User: The target is the putative two-component-system connector protein YcgZ from Mixta, possibly one domain of it. Target sequence: MMQQQRWTPEAGCKPVQPYAMADSTIPTRQETLGQVVEDILRAGQSVNRKAICSRLLVKLDGAAGTEMETHYHGLLALVLGRE
The binder is a 94-residue minibinder. Starting sequence: SAKELIEKALELLEKGELEEAGKLFEEMYKKGKEVFKNPEDDFSPEEQAEAASVIAALAWRLFKREVEENGVPREEALEGLLESVKNILRALNQ
All structures and effects discussed here are computed by a structure prediction model, not measured, and real binding may differ. Is K33R + A52N + L58S a gain-of-affinity mutant?

Model: Yes, predicted affinity improves by a large margin, and the mutant becomes the current lead. The starting design has no clear predicted placement on the target, so there are no old contacts to compare. Now R33, on helix 2, packs against the target's L57 and forms a salt bridge with its D61. On helix 3, S58 hydrogen-bonds to the target's H73 and packs against it, while N52 has no steady contact. A likely reason is that polar and charged side chains suit D61 and H73, though the three edits can't be separated.

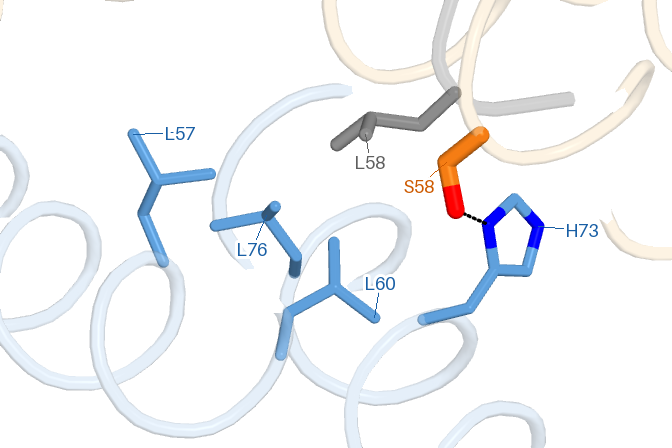
L58S in close-up, with the old side chain in gray, the new one in orange and the target's L57, L60, H73 and L76 in blue. Only one of the repeated predictions is pictured each time, with dashes for its possible hydrogen bonds; a bond that most other predictions lack is treated as absent in the text.

User: How does D42N + R61G stack up against the current lead on binding?

Model: Far behind it, by prediction, so neither edit is kept. In the lead, D42 sits in the loop between helices 2 and 3, packs against the target's N48 and hydrogen-bonds to the backbone of K50. R61, on helix 3, only grazes the target's E69. With both edits, the model no longer places the binder clearly. D42N removes a negative charge close to the target's K50, which may matter, but R61G changes at the same time.

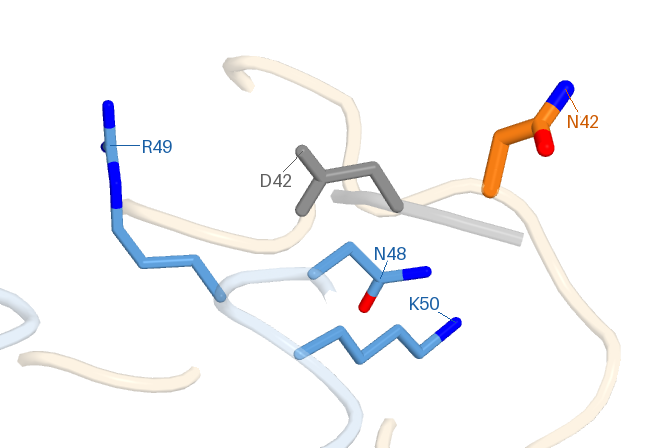
D42N laid onto the earlier design's pose, near the target's N48, R49 and K50.

User: If D41E + A51M went into the binder, would the complex be more or less stable?

Model: Much less stable, the model predicts, and the current lead stays. The contacts don't show why. D41, in the loop, lightly touches the target's N48 and K50, and E41 does the same. A51, at the start of helix 3, packs against the target's L80, and so does the larger M51.

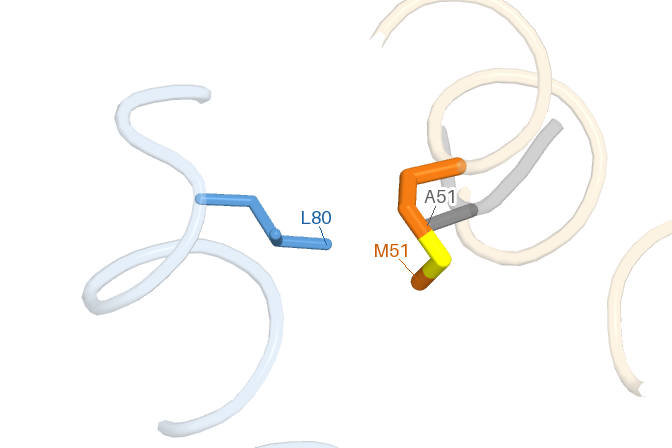
A51M in close-up beside the target's L80.

User: Is binding preserved, improved or reduced following F36N + E47D + V54Y?

Model: Strongly reduced, according to the prediction, and the lead is unchanged. F36, on helix 2, packs against the target's C53, S54 and L57. E47, on helix 3, forms a salt bridge with the target's K50, and V54 lightly touches L57. The mutant has no clear placement, so all of these contacts go. Swapping greasy F36 for polar asparagine probably suits this patch badly, but the other two edits may share the blame.

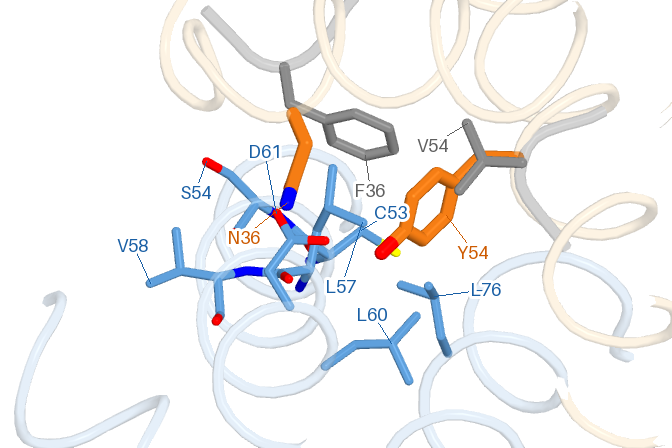
F36N and V54Y laid onto the earlier design's pose, with the target's C53, S54, L57, V58, L60, D61 and L76.

User: Is A59I + R61Q + R65L a gain-of-affinity mutant?

Model: No, it is predicted to reduce affinity severely, and the lead stands. All three positions are on helix 3. A59 brushes the target's H73 and R61 brushes E69, while R65 packs against G65 and T66 and hydrogen-bonds to the backbone of T66. None of this survives in a clear pose. Two positive charges are lost near the target's acidic E69, a plausible cost, though A59I can't be ruled out.

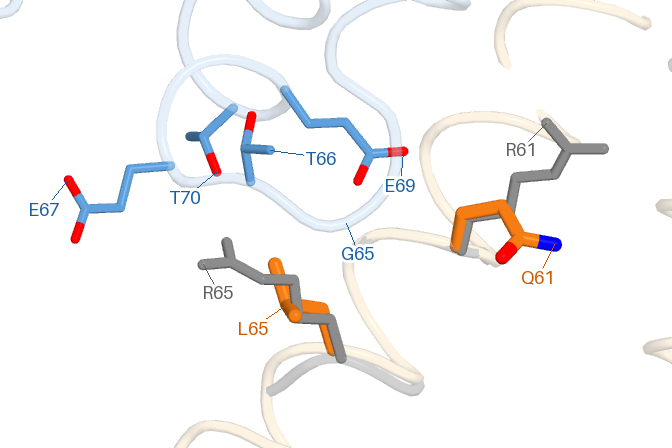
R65L and R61Q laid onto the earlier design's pose, near the target's G65, T66, E67, E69 and T70.

User: How does N52S + A59H compare with the current lead on binding?

Model: It is predicted to be far behind, and both edits are dropped. Locally they seem to help: S52 gains a hydrogen bond to the target's R82, and H59 packs against H73, with its backbone hydrogen-bonding there too. Elsewhere, D42 loses its bond to the backbone of K50, S58 loses its bond to H73, and L62 no longer packs against T70. The bulkier H59 may disturb its neighbors, but the pairing leaves that open.

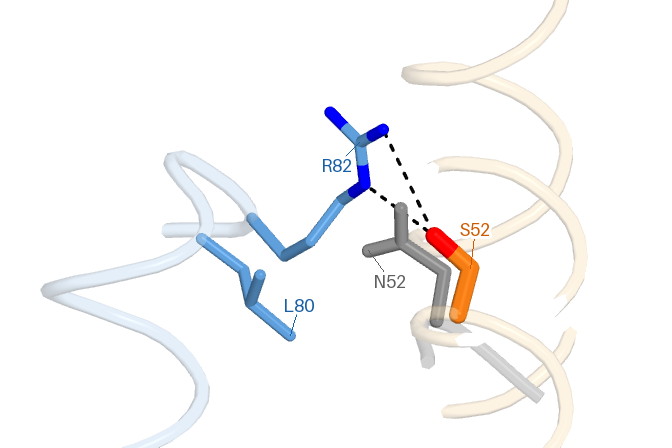
N52S in close-up, with the target's L80 and R82.

User: Would P39I + F43E make the complex more or less stable?

Model: Much less stable, by prediction, so the lead doesn't change. Both residues are in the loop before helix 3. P39 packs against the target's A51, and F43 against R49, K50, C53 and L80. The mutant has no clear pose. Glutamate can't replace the broad greasy surface of F43, which probably hurts, though P39I may contribute.

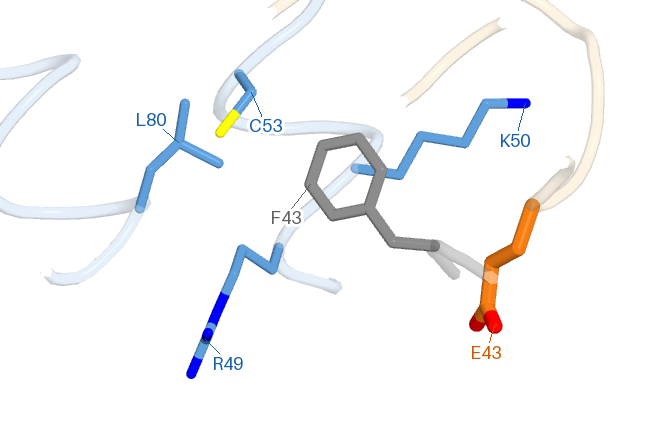
F43E in close-up, with the target's R49, K50, C53 and L80.

User: Is binding preserved, improved or reduced following I55Y + N70R?

Model: Improved, the model predicts, by a clear step, and both edits carry forward. On helix 3, I55 packs against the target's A77 and L80. Y55 keeps those contacts and adds H73 and R82. Further along the helix, N70 has no steady contact, while R70 lightly touches T66 and T70. Tyrosine's larger aromatic surface is a reasonable explanation, but N70R could also contribute. R65 also gains a salt bridge with the target's E69.

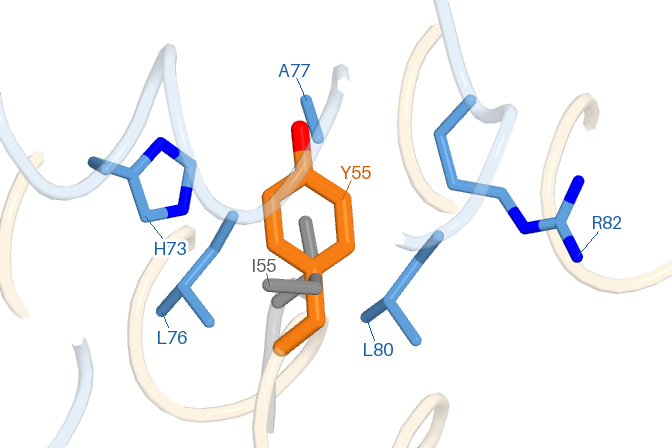
I55Y in close-up, with the target's H73, L76, A77, L80 and R82.

User: Is D42E + R65A a gain-of-affinity mutant?

Model: No, predicted affinity falls sharply, and the current lead is kept. D42 packs against the target's N48 and hydrogen-bonds to the backbone of K50, whereas E42 only skims N48, R49 and K50. R65 packs against A64 and E69 and forms a salt bridge with E69, and A65 keeps just a light touch on E69. Alanine has no charge to offer E69, a likely part of the loss, but E42's weaker contacts may matter as much.

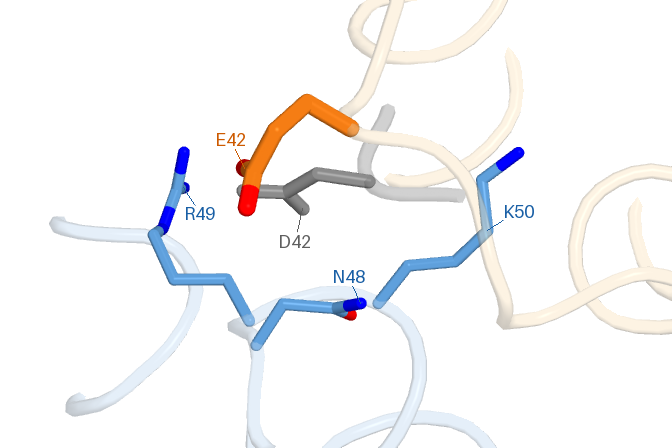
D42E in close-up, with the target's N48, R49 and K50.

User: How does I6M + Q48E stack up against the current lead on binding?

Model: Ahead of it, by a clear predicted margin, and it becomes the current lead. Position 6, on helix 1, has no steady target contact before or after. On helix 3, Q48 hydrogen-bonds to the target's R49, and E48 forms a salt bridge with it instead. Opposite charges plausibly explain the gain, although I6M comes along with it. Some packing is lost, from Y29 on L57 and from P39 on K50 and A51.

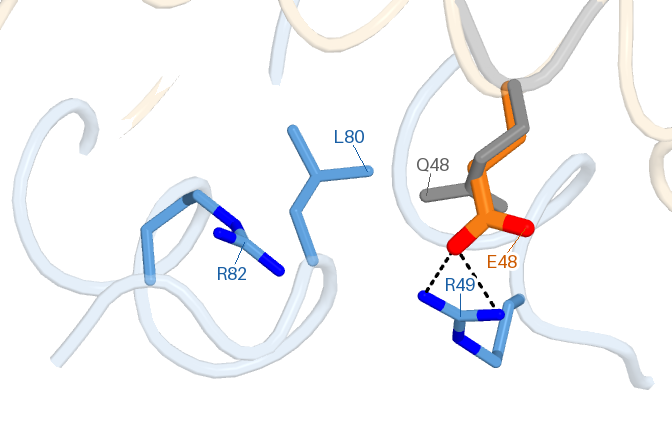
Q48E in close-up, with the target's R49, L80 and R82.

User: If A59Y + R65L went into the binder, would the complex be more or less stable?

Model: Much less stable, the prediction says, and the lead holds. Y59 packs against the target's H73, which A59 only brushes. L65 still packs against G65 but gives up R65's hydrogen bond to the backbone of T66 and its salt bridge with E69. D42 also loses its bond to the backbone of K50. Leucine can't form the polar contacts arginine makes, but Y59's bulk is an equally open suspect.

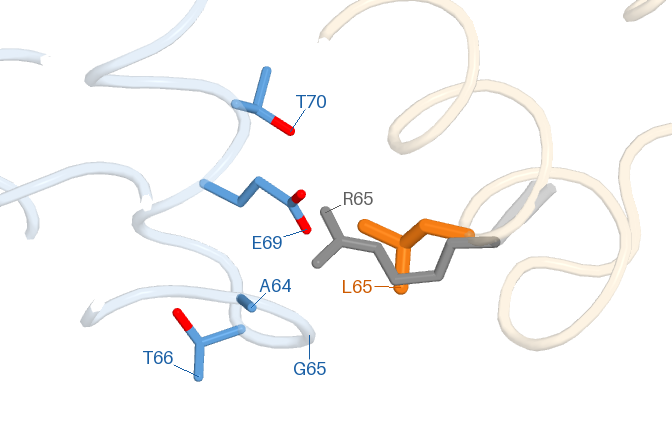
R65L in close-up, with the target's A64, G65, T66, E69 and T70.

User: Is binding preserved, improved or reduced following A57F + R65L?

Model: Greatly reduced, by prediction, and neither edit is kept. A57, on helix 3, has no steady target contact, while R65 has the packing, hydrogen bond and salt bridge just described. The mutant has no clear placement. A57F is a large increase in size, which may be disruptive, but the contacts don't settle which edit is responsible.

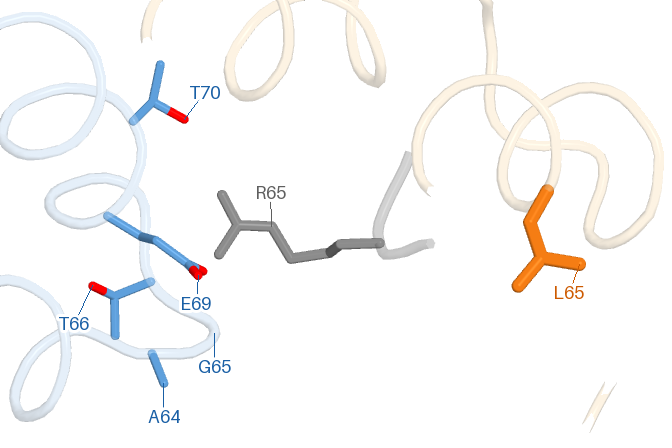
R65L laid onto the earlier design's pose, near the target's A64, G65, T66, E69 and T70.

User: Is A57F + A59Y + R65L a gain-of-affinity mutant?

Model: No, it is predicted to cut affinity heavily, and the lead remains. F57 finds no steady contact, Y59 packs against the target's H73, and L65 only grazes T66, E69 and T70. S58 gains packing on H73 and R61 a salt bridge with E69, while L62 stops packing against E69. The new contacts evidently don't compensate, and the three edits can't be told apart.

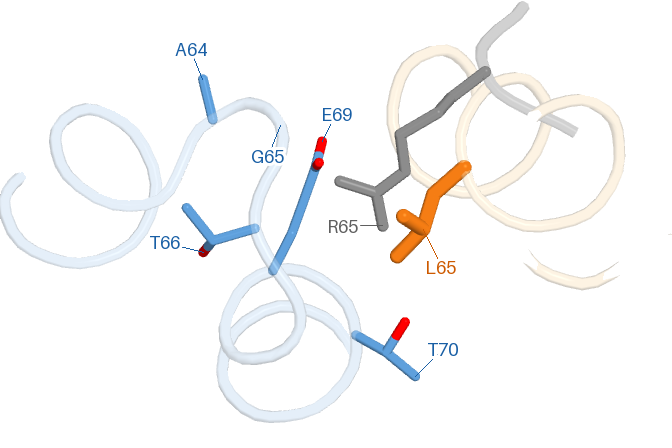
R65L in the triple mutant, with the target's A64, G65, T66, E69 and T70.

User: How does E48Q + R65F compare with the current lead on binding?

Model: Far behind it, the model predicts, so the lead is unchanged. E48 forms a salt bridge with the target's R49, and R65 forms one with E69. The mutant has no clear pose. Both edits remove a charge that faces its opposite on the target, a likely reason for the loss, though their shares are unknown.

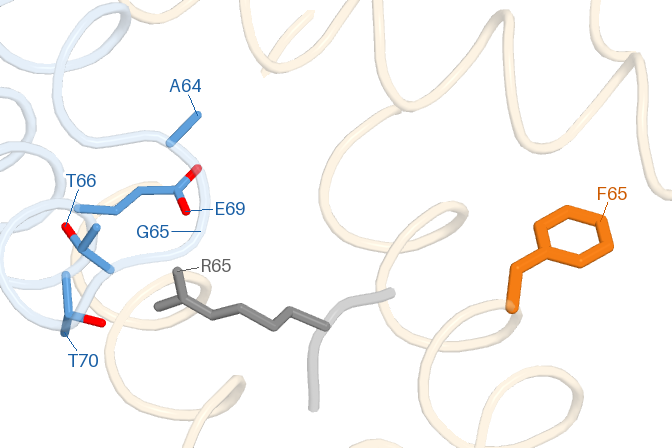
R65F laid onto the earlier design's pose, near the target's A64, G65, T66, E69 and T70.

User: Would S53A + R65L + S84Q make the complex more or less stable?

Model: About equally stable, by prediction, so the current lead is kept. Position 53, on helix 3, has no steady contact either way, and Q84, on helix 4, just touches the target's H73. L65 only skims G65, T66 and E69, yet little is lost overall. F36 gains a backbone hydrogen bond to S54, which may help offset the change. So R65L is not always costly, and its partners in the earlier mutants come under more suspicion.

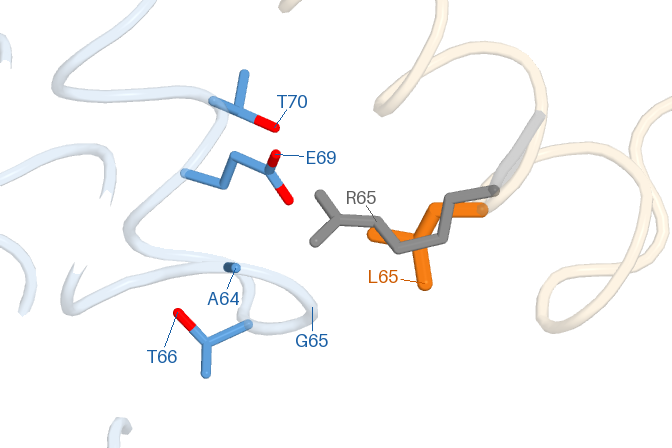
R65L alongside S53A and S84Q, with the target's A64, G65, T66, E69 and T70.

User: Is binding preserved, improved or reduced following A59L + R61Y?

Model: Strongly reduced, according to the model, and both edits are dropped. L59 brushes the target's H73 much as A59 does. R61 lightly touches D61 and E69, while Y61 has no steady contact. Losing a positive charge near two acids may contribute, but such light contacts hardly explain so large a drop.

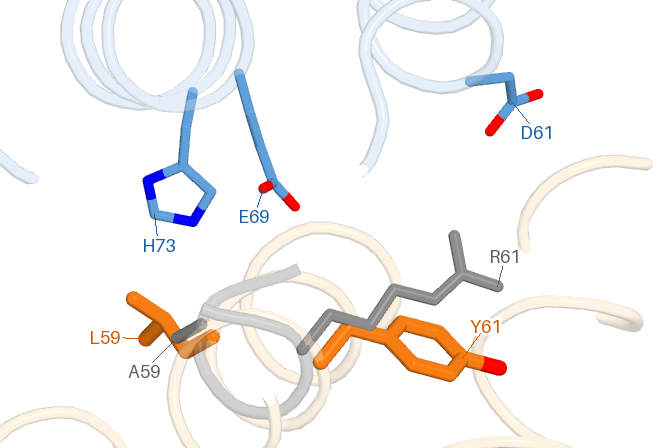
A59L and R61Y in close-up, with the target's D61, E69 and H73.

User: Is Y29F + N52H a gain-of-affinity mutant?

Model: No, predicted affinity drops a long way, and the lead stays. Y29, on helix 2, hydrogen-bonds to the target's D61. F29 lacks the hydroxyl and packs against L57 instead. N52 hydrogen-bonds to R82, while H52 packs against L80 and R82 and hydrogen-bonds to the backbone of L80. The lost bond to D61 is a possible cause, but H52's extra contacts don't rescue the mutant and may even come at a price.

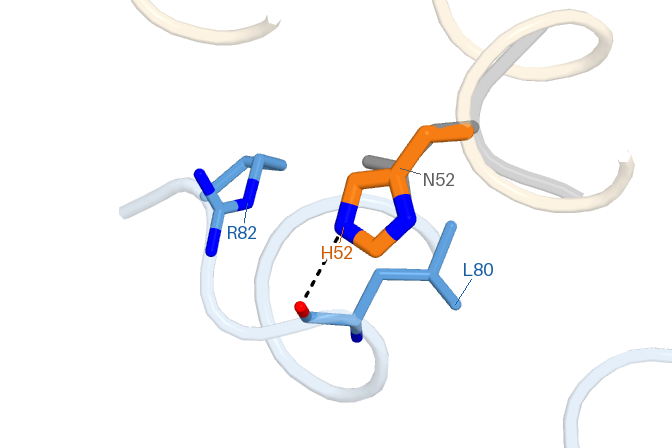
N52H in close-up, with the target's L80 and R82.

User: Which design is the overall best?

Model: The I6M + Q48E mutant, which also carries K33R, A52N, L58S, I55Y and N70R. Its sequence: SAKELMEKALELLEKGELEEAGKLFEEMYKKGREVFKNPEDDFSPEEEAEANSVYAASAWRLFKREVEERGVPREEALEGLLESVKNILRALNQ

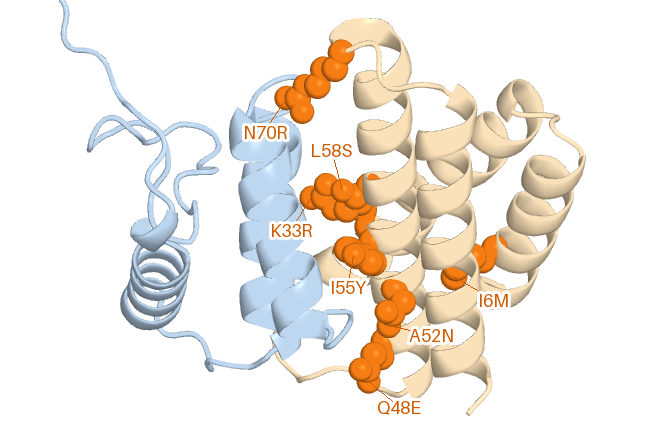
The whole complex, with the target in pale blue, the binder in pale orange and the side chains that differ from the start as orange spheres.

User: What does this target want from a binder?

Model: The predictions favor a greasy core ringed by matched charges. F36 and F43 cover the patch around the target's K50, C53 and L57, and polar or charged replacements there appear in mutants that fail. At 55, a tyrosine looks better than isoleucine, reaching H73 and R82.

Around that core, the predictions favor acids at 47 and 48 facing K50 and R49, and arginine at 33 facing D61. Aspartate suits 42: both asparagine and the longer glutamate come with large losses, though always beside another edit. Y29 is worth keeping for its bond to D61, and a small polar serine at 58 suits H73.

Position 59 is best left as alanine, since isoleucine, histidine, tyrosine and leucine all appear only in mutants that fall far behind, even when they touch H73 more. N52 also looks worth keeping, with the same doubt about paired edits. Arginine at 65 makes good contacts with T66 and E69, but leucine is tolerated in one combination, so it is a preference, not a rule. Above all, more contact at one residue doesn't guarantee a better predicted complex.